Side-chain preferences of a minibinder against a Solimonas fluminis structural protein

A tyrosine in a surface loop is the landmark of the site considered here, on a structural protein from Solimonas fluminis. Charged residues lie around it, and nearby the start of the target chain offers a nonpolar patch of alanines and leucines.

The target sequence is: MENALSALTLPRGLRNKNPGNLRPGSQWQGLASPPTDGQNYLVFVSDHYGLRAAALNLKNQQVKHGLRTVRAIITKYAPASDNNNTAAYIAAVAKRLGVGADAQIDMTSPATLERFLRAVVSHENGRGDYYDDGTYSRAVQAAL

The starting design, a minibinder of 80 residues, is: MSLTPEEQHRQARLIIKANQDDEAAQAGVPPVSPMTREEIETAEALLRKLGVDVPQARDLRRKLRGARRRLAAREGADAQ

The two are predicted to dock like this:
Amino acid sequence: MENALSALTLPRGLRNKNPGNLRPGSQWQGLASPPTDGQNYLVFVSDHYGLRAAALNLKNQQVKHGLRTVRAIITKYAPASDNNNTAAYIAAVAKRLGVGADAQIDMTSPATLERFLRAVVSHENGRGDYYDDGTYSRAVQAAL
Amino acid sequence: MSLTPEEQHRQARLIIKANQDDEAAQAGVPPVSPMTREEIETAEALLRKLGVDVPQARDLRRKLRGARRRLAAREGADAQ
Repeated sequence: MENALSALTLPRGLRNKNPGNLRPGSQWQGLASPPTDGQNYLVFVSDHYGLRAAALNLKNQQVKHGLRTVRAIITKYAPASDNNNTAAYIAAVAKRLGVGADAQIDMTSPATLERFLRAVVSHENGRGDYYDDGTYSRAVQAAL
Repeated sequence: MSLTPEEQHRQARLIIKANQDDEAAQAGVPPVSPMTREEIETAEALLRKLGVDVPQARDLRRKLRGARRRLAAREGADAQ
């Protein structure tokens, strides 16, 4: 029974339609009512809006804060209370992009932003690819 | 009976697709990536393998029935 229920229950980020596991602070399009899950995570009305918010947050690390590398962006996106988790996160994203963690990247490139977003979603919700290509590309376009 | 890790991941992906298909139908719009026959059948088979009657399973069955009806309508329209 417990294993069967677990197989039918999405991880929190996916269940909240908040695959980036964003917390309250910024105003995002498509927040649900209530906009939080009671554990200080946002809830979106659709996967589109949740993916868009994650992509826009990641892009704005570069566009608004000038961060140019996987290491810099992930360190800010997921600041470590545990450095080993942040280091593994950086490595996973860098591998997905096919670049070194300190290589300069362009988060305004649709392809780069999408690969970054996919890596973040996989890391945040357990390894795997949870959305179709079109779902990712529409969210990325909406965040650019 | 339990699902393997690979089956659990595939079931999660199928639940997400079923949710999106159902949400588009409730909004009166076509889904961007409608569920295919193979996806519906795979999700139904995994539900049968789990063999449980909990609200999450009943909810997923309802969504899959809706997806199957919409698939049949699309296939009928394509045949015309």

Nothing here is measured in a laboratory: structures and outcomes alike are computed predictions. Initially, the binder's first helix lies across that tyrosine, Tyr130, while its second and third helices meet the target's Ala4, Leu5, Ala7 and Leu8. Each mutant carries several swaps in the binder and is compared with the parent, the best design up to that point.

With His9Gln, Ile15Val and Gln20Met, all in the first helix, the modelled interface is essentially unchanged. Gln9 gives up histidine's contacts with target Gly128, Asp129 and Tyr130 for a hydrogen bond to the backbone of target Arg127. The shorter Val15 reaches target Leu10 but no longer Leu8, and Met20 loses glutamine's hydrogen bond to target Asp47. These losses are either inexpensive or offset, and the starting design remains the parent.

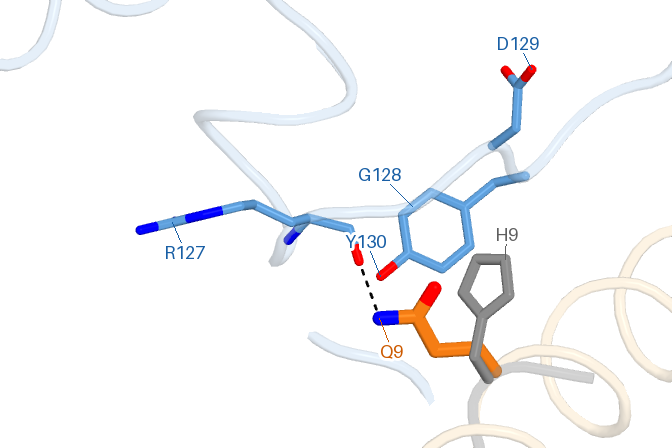
His9Gln beside target Arg127 to Tyr130, with the old side chain in gray, the new one in orange and target residues in blue. The close-ups each come from a single predicted structure, whose polar contacts are dashed; the text counts only contacts that most of the models share.

His9Phe together with Arg48Lys improves the modelled interface. Phe9 lies against target Gly128, Asp129 and Tyr130 as histidine does, though without the backbone hydrogen bond, and binder Glu6 gains a salt bridge to target Arg127. Position 48, in the second helix, has no lasting contact with the target in either form. Phenylalanine is therefore the likelier cause, perhaps because a nonpolar ring suits the flat surface of a glycine and its neighbouring peptide bonds. Both swaps pass into the new parent.

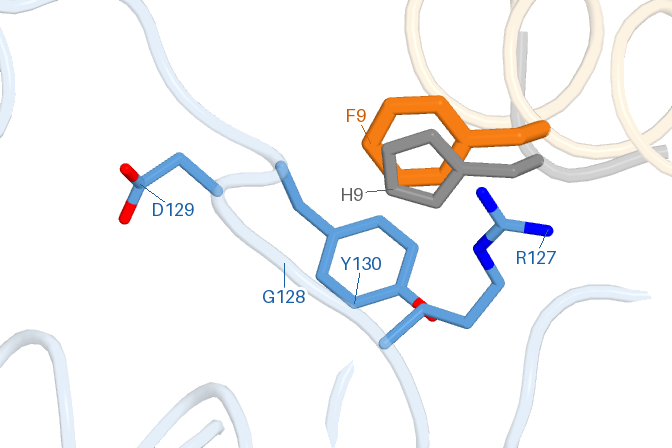
His9Phe with target Arg127, Gly128, Asp129 and Tyr130.

The next mutant combines Met1Ser, Val32Phe and Gln56Glu, and the modelled interface improves. The binder's first residue stays clear of the target. In a binder loop, Phe32 takes over valine's contact with target Arg138, and in the third helix Glu56 rests on target Leu5 and Leu8 just as glutamine does. An aromatic ring offers arginine a broader face and a possible cation–π interaction, a plausible explanation although no swap is isolated. All three are carried forward.

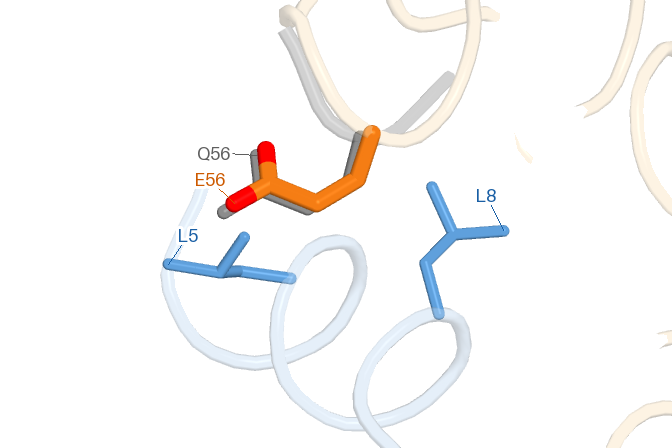
Gln56Glu next to target Leu5 and Leu8.

Phe32Trp and Ser33Asn leave the modelled interface much as it is, and the parent stands. Tryptophan keeps the contact with target Arg138, while its loop neighbour Asn33 hydrogen-bonds to target Asp132, which serine only grazes. Binder Glu23 also comes against target Ser46. The salt bridges from binder Glu6 to target Arg127 and from binder Lys17 to target Asp132 disappear, suggesting that they can be spared, at least when other contacts form.

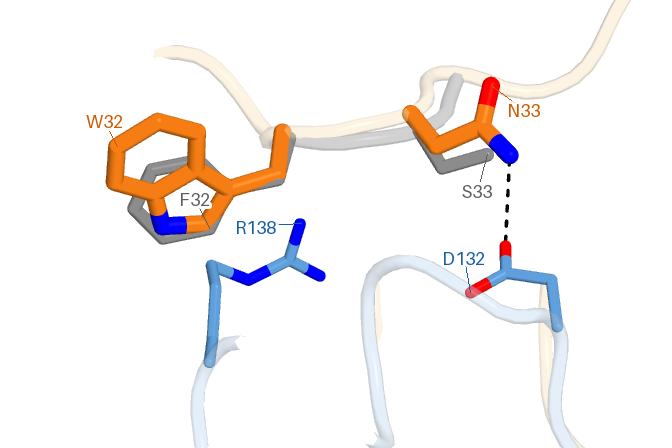
Phe32Trp and Ser33Asn with target Asp132 and Arg138.

A mutant bearing Thr4Ser, Gln11Met and Asp22Glu shows no appreciable change in the modelled interface. Binder positions 4, in the opening loop, and 22, in the first helix, do not engage the target before or after. Met11, like the glutamine it replaces, merely brushes target Ala7 and Leu8, so its nonpolar side chain probably buries little. Binder Leu47 loses contact with target Leu8 at no evident cost. None of the swaps is kept.

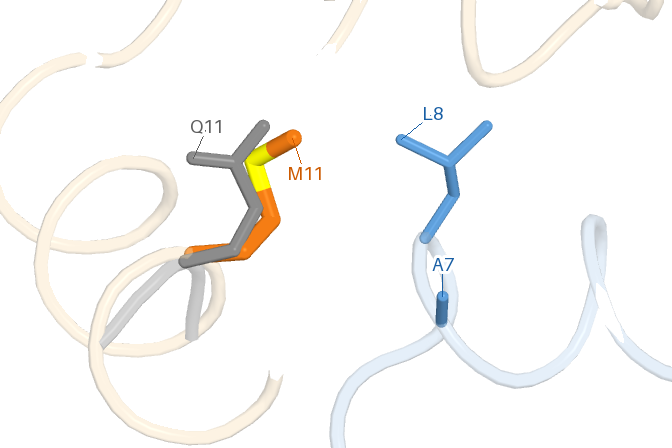
Gln11Met near target Ala7 and Leu8.

When Phe32Tyr is paired with Val52Gly, the modelled interface holds steady and the parent is retained. Tyrosine sits against target Arg138, consistent with different aromatic rings serving equally there. Glycine removes the contact that Val52, in the loop after the binder's second helix, makes with target Ala4, so that contact appears to contribute little.

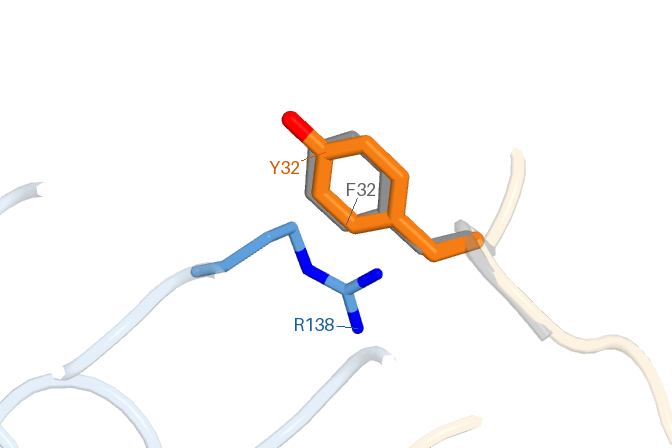
Phe32Tyr alongside target Arg138.

Ser33Arg, Leu50Val and Ala57Asn make the modelled interface deteriorate sharply, and are discarded. Leu50, in the binder's second helix, spans target Ala4, Ala7 and Leu8, whereas valine reaches only Ala4. Arg33 forms a salt bridge with target Asp132, but binder Lys17 loses its own. In the third helix, Asn57 exchanges alanine's faint contact with target Leu8 for contact with Ala7 and a hydrogen bond to the Ser6 backbone, while binder Glu56 leaves Leu8. The new polar bonds seemingly cannot repay thinner coverage of the nonpolar patch, though the blame may be shared.

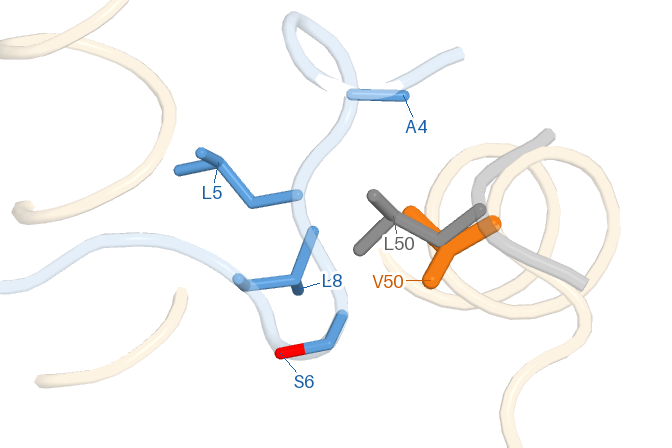
Leu50Val with target Ala4, Leu5, Ser6 and Leu8, the old binder superimposed on the new pose.

Under Ile16Phe, Glu56Asp and Leu60Tyr, the modelled interface deteriorates greatly. Phe16, in the first helix, meets the same target residues as isoleucine, namely Leu10, Tyr130 and Tyr131. The shorter Asp56 keeps target Leu8 but loses Leu5, and position 60 remains marginal. Binder Lys17, Leu47 and Leu50 also part from target Asp132, Leu8 and Ala4, respectively. One reading is that a bulky ring at the centre prises neighbouring contacts apart, but the shortening at position 56 could matter too. The parent stays.

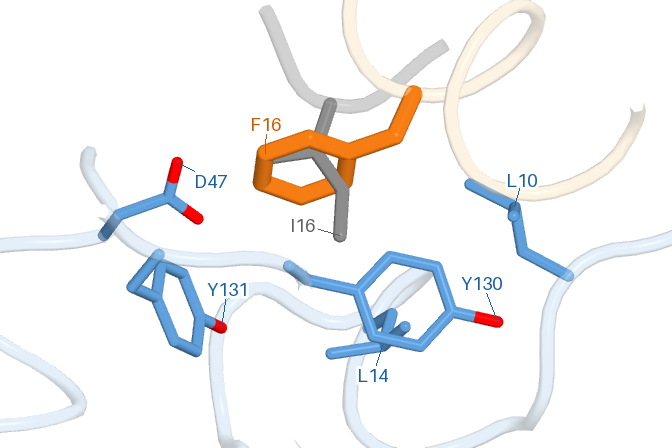
Ile16Phe among target Leu10, Leu14, Asp47, Tyr130 and Tyr131.

Gln20Thr with Phe32Leu causes the modelled interface to deteriorate, and neither is adopted. Threonine, shorter than glutamine, scarcely reaches target Asp47 and loses the hydrogen bond. Leucine still contacts target Arg138, but has no aromatic face. Since the earlier mutant containing Gln20Met loses the same hydrogen bond without harm, the missing ring is a reasonable suspect.

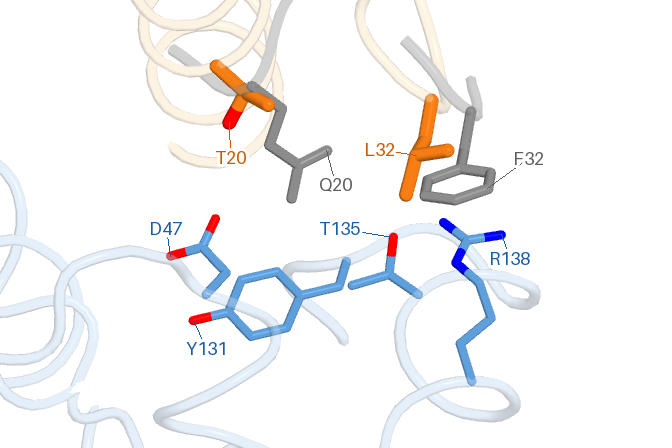
Gln20Thr and Phe32Leu with target Asp47, Tyr131, Thr135 and Arg138.

In the mutant with Gln11Glu and Phe32Ala, the modelled interface deteriorates. Glu11 remains peripheral, skimming target Ala7 and no longer Leu8, while alanine leaves target Arg138 almost uncovered. Binder Glu6 and Leu47 lose their contacts with target Arg127 and Leu8, though each loss is tolerated elsewhere. The result again fits a preference for a ring at position 32, without excluding a cost from the new charge, and the parent is kept.

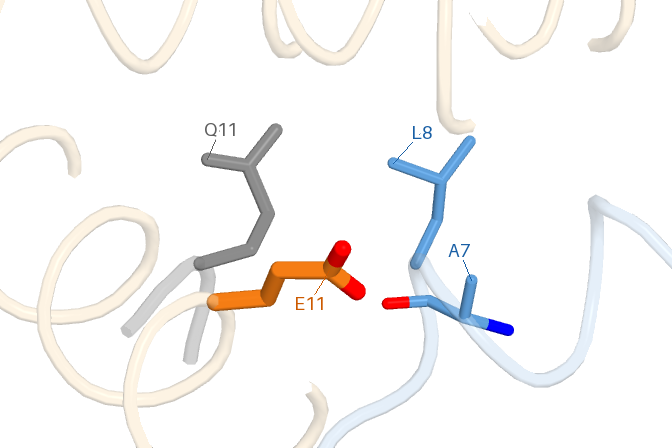
Gln11Glu beside target Ala7 and Leu8.

Introducing Pro5Asn, Lys17Phe and Leu50Tyr makes the modelled interface deteriorate severely. The binder can no longer be placed reliably, so there are no new contacts to interpret. In the parent, which is retained, Pro5 lies at the fringe of target Arg127, binder Lys17 pairs with target Asp132, and Leu50 covers the nonpolar patch. Phenylalanine cannot make the salt bridge and tyrosine may be too large for the patch, but the cause remains conjecture.

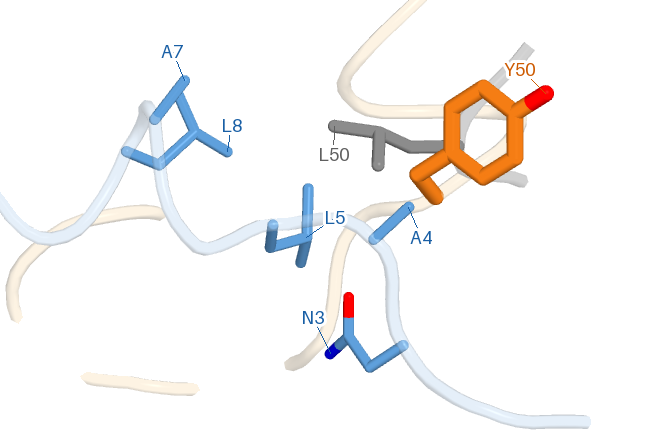
Leu50Tyr with target Asn3, Ala4, Leu5, Ala7 and Leu8.

Glu6Trp and Val52Tyr give a mutant whose modelled interface deteriorates markedly, and it is set aside. In the first helix, tryptophan forfeits the salt bridge to target Arg127 and finds no stable partner. Tyr52 still touches target Ala4, but the binder shifts, drawing its Phe9 off target Arg127 and its Leu50 off Ala4. Because glycine at position 52 and loss of this salt bridge are each tolerated in other mutants, added bulk is the more plausible problem.

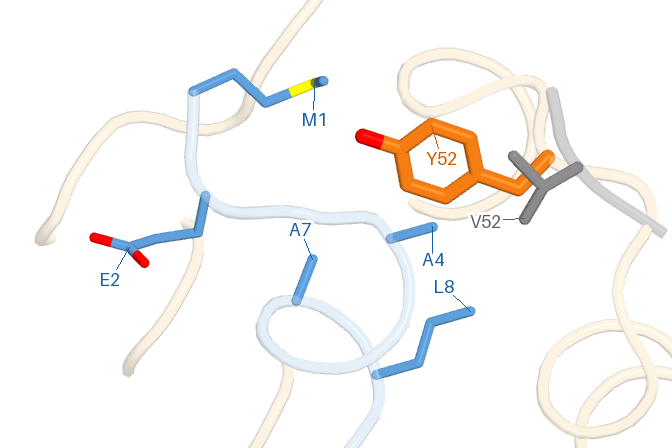
Val52Tyr near target Met1, Glu2, Ala4, Ala7 and Leu8.

With Ser2Ala, Ile16Thr and Leu47Ala, the modelled interface deteriorates steeply. Ala2 loses only a glancing contact with target Asn3. Thr16 hydrogen-bonds to the backbone of target Tyr130 but gives up isoleucine's packing against Leu10, Tyr130 and Tyr131, and Ala47 cannot reach target Leu8 from the second helix. Binder Lys17 and Val52 also separate from target Asp132 and Ala4. Stripping nonpolar surface from two helices probably costs more than a hydrogen bond returns, and the parent is unchanged.

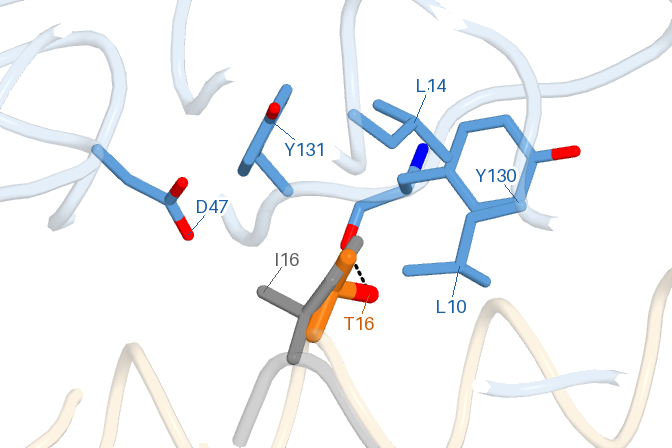
Ile16Thr amid target Leu10, Leu14, Asp47, Tyr130 and Tyr131.

Combining Glu6Phe, Phe9Leu and Glu23Lys causes the modelled interface to deteriorate drastically. No dependable arrangement of the complex emerges, so any explanation rests on the parent, which stays in place. There, these first-helix glutamates pair with target Arg127 and target Lys17, and Phe9 lies along the tyrosine's loop. The mutant removes one negative charge, reverses the other and loses the ring at position 9; their separate effects cannot be resolved.

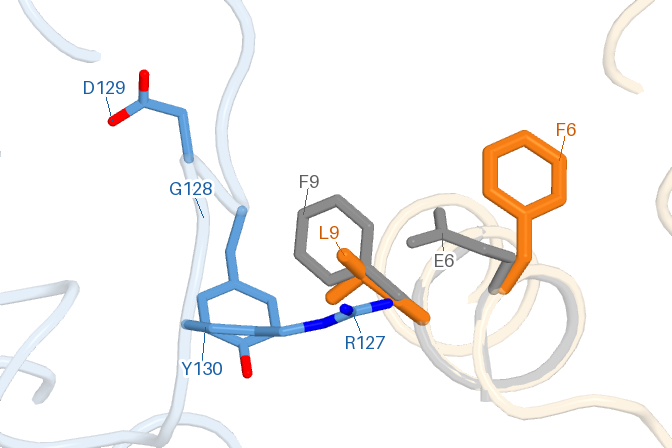
Phe9Leu and Glu6Phe with target Arg127 to Tyr130, the mutant superimposed on the parent's pose.

For Gln20Leu, Glu23Asp and Val52Gly together, the modelled interface deteriorates by a wide margin. Leu20 trades the hydrogen bond with target Asp47 for contact with Thr135. Asp23 loses the salt bridge to target Lys17 and sits near the like charge of target Asp47, while binder Ile16 moves from target Leu10 to Leu14. Gly52 again leaves target Ala4, a loss tolerated earlier, so suspicion falls on positions 20 and 23. Aspartate may have the appropriate charge but too little reach. These swaps are dropped.

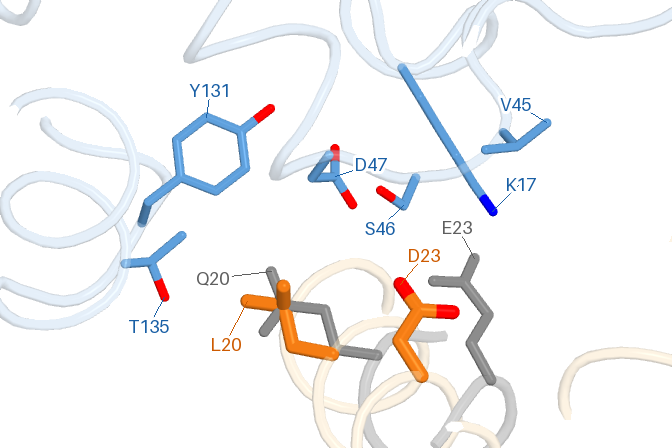
Gln20Leu and Glu23Asp with target Lys17, Val45, Ser46, Asp47, Tyr131 and Thr135.

Arg13Met and Ser33Lys make the modelled interface deteriorate heavily, and the parent remains. In the first helix, methionine preserves arginine's packing against target Tyr130 but not its hydrogen bond to the Asp129 backbone. Lys33, like serine, hardly engages target Asp132, and binder Lys17 and Leu50 lose target Asp132 and Ala4. Arginine's combination of packing and hydrogen bonding may hold the helix in register. However, both mutants with a positive charge at position 33 fare badly, so that swap may also contribute.

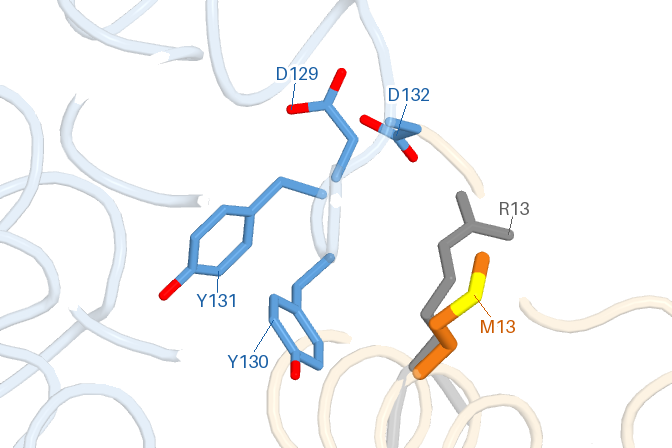
Arg13Met beside target Asp129, Tyr130, Tyr131 and Asp132.

When Leu3Ala accompanies Glu56Asp, the modelled interface deteriorates. Ala3, in the opening loop, no longer reaches target Ala7, and Asp56 leaves target Leu5 and Leu8. The binder shifts: its Asn19 replaces Gln20 as the partner of target Asp47, and Gln20 hydrogen-bonds instead to target Thr135 and the Asp132 backbone. Binder Ile16 and Lys17 lose target Leu10 and Asp132. New hydrogen bonds again appear not to compensate for lost packing, and neither swap is kept.

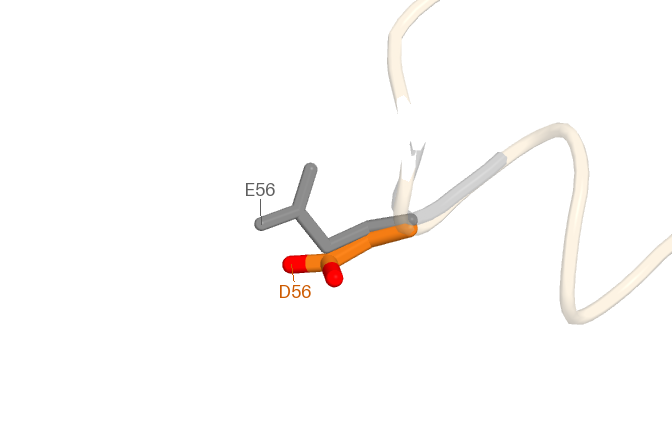
Glu56Asp, with the old binder superimposed on the new pose and no target residue near enough to draw.

The best design overall thus carries Met1Ser, His9Phe, Val32Phe, Arg48Lys and Gln56Glu. Its modelled interface improves on that of the starting design and is predicted with confidence.

Its sequence is: SSLTPEEQFRQARLIIKANQDDEAAQAGVPPFSPMTREEIETAEALLKKLGVDVPEARDLRRKLRGARRRLAAREGADAQ

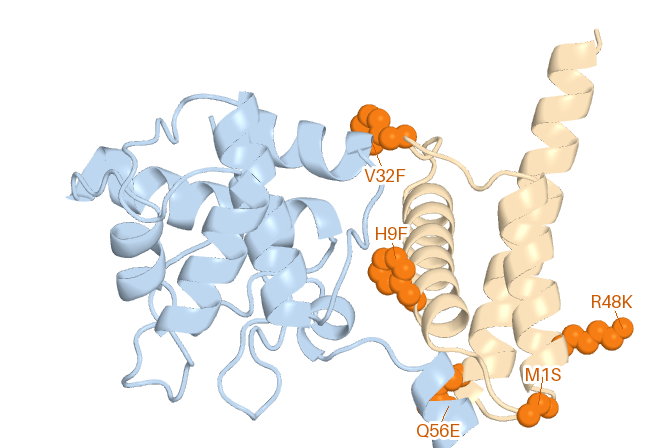
The whole final complex, with the target in pale blue, the binder in pale orange and side chains that differ from the start as orange spheres.

Because the swaps come in groups, the target's preferences are inferences. The predictions favor a first helix that gathers around target Tyr130, with phenylalanine at position 9, arginine at 13 and the medium-sized, nonpolar isoleucine at 16. Polar partners flank this centre: binder Glu23 for target Lys17, binder Gln20 for target Asp47, binder Glu6 for target Arg127 and binder Lys17 for target Asp132, although the last three pairings can sometimes be lost without penalty. At binder position 32 they favor an aromatic ring against target Arg138, whether phenylalanine, tyrosine or tryptophan. Over the target's nonpolar patch they favor side chains with enough reach to cover it, as binder Leu3, Leu47, Leu50 and Glu56 have.

The same predictions argue against shortening those side chains or binder Glu23, against an aromatic or small polar residue at position 16, against large rings at 6, 50 or 52, and possibly against positive charge at 33. Above all, they favor preserving close nonpolar packing over exchanging it for additional hydrogen bonds or salt bridges.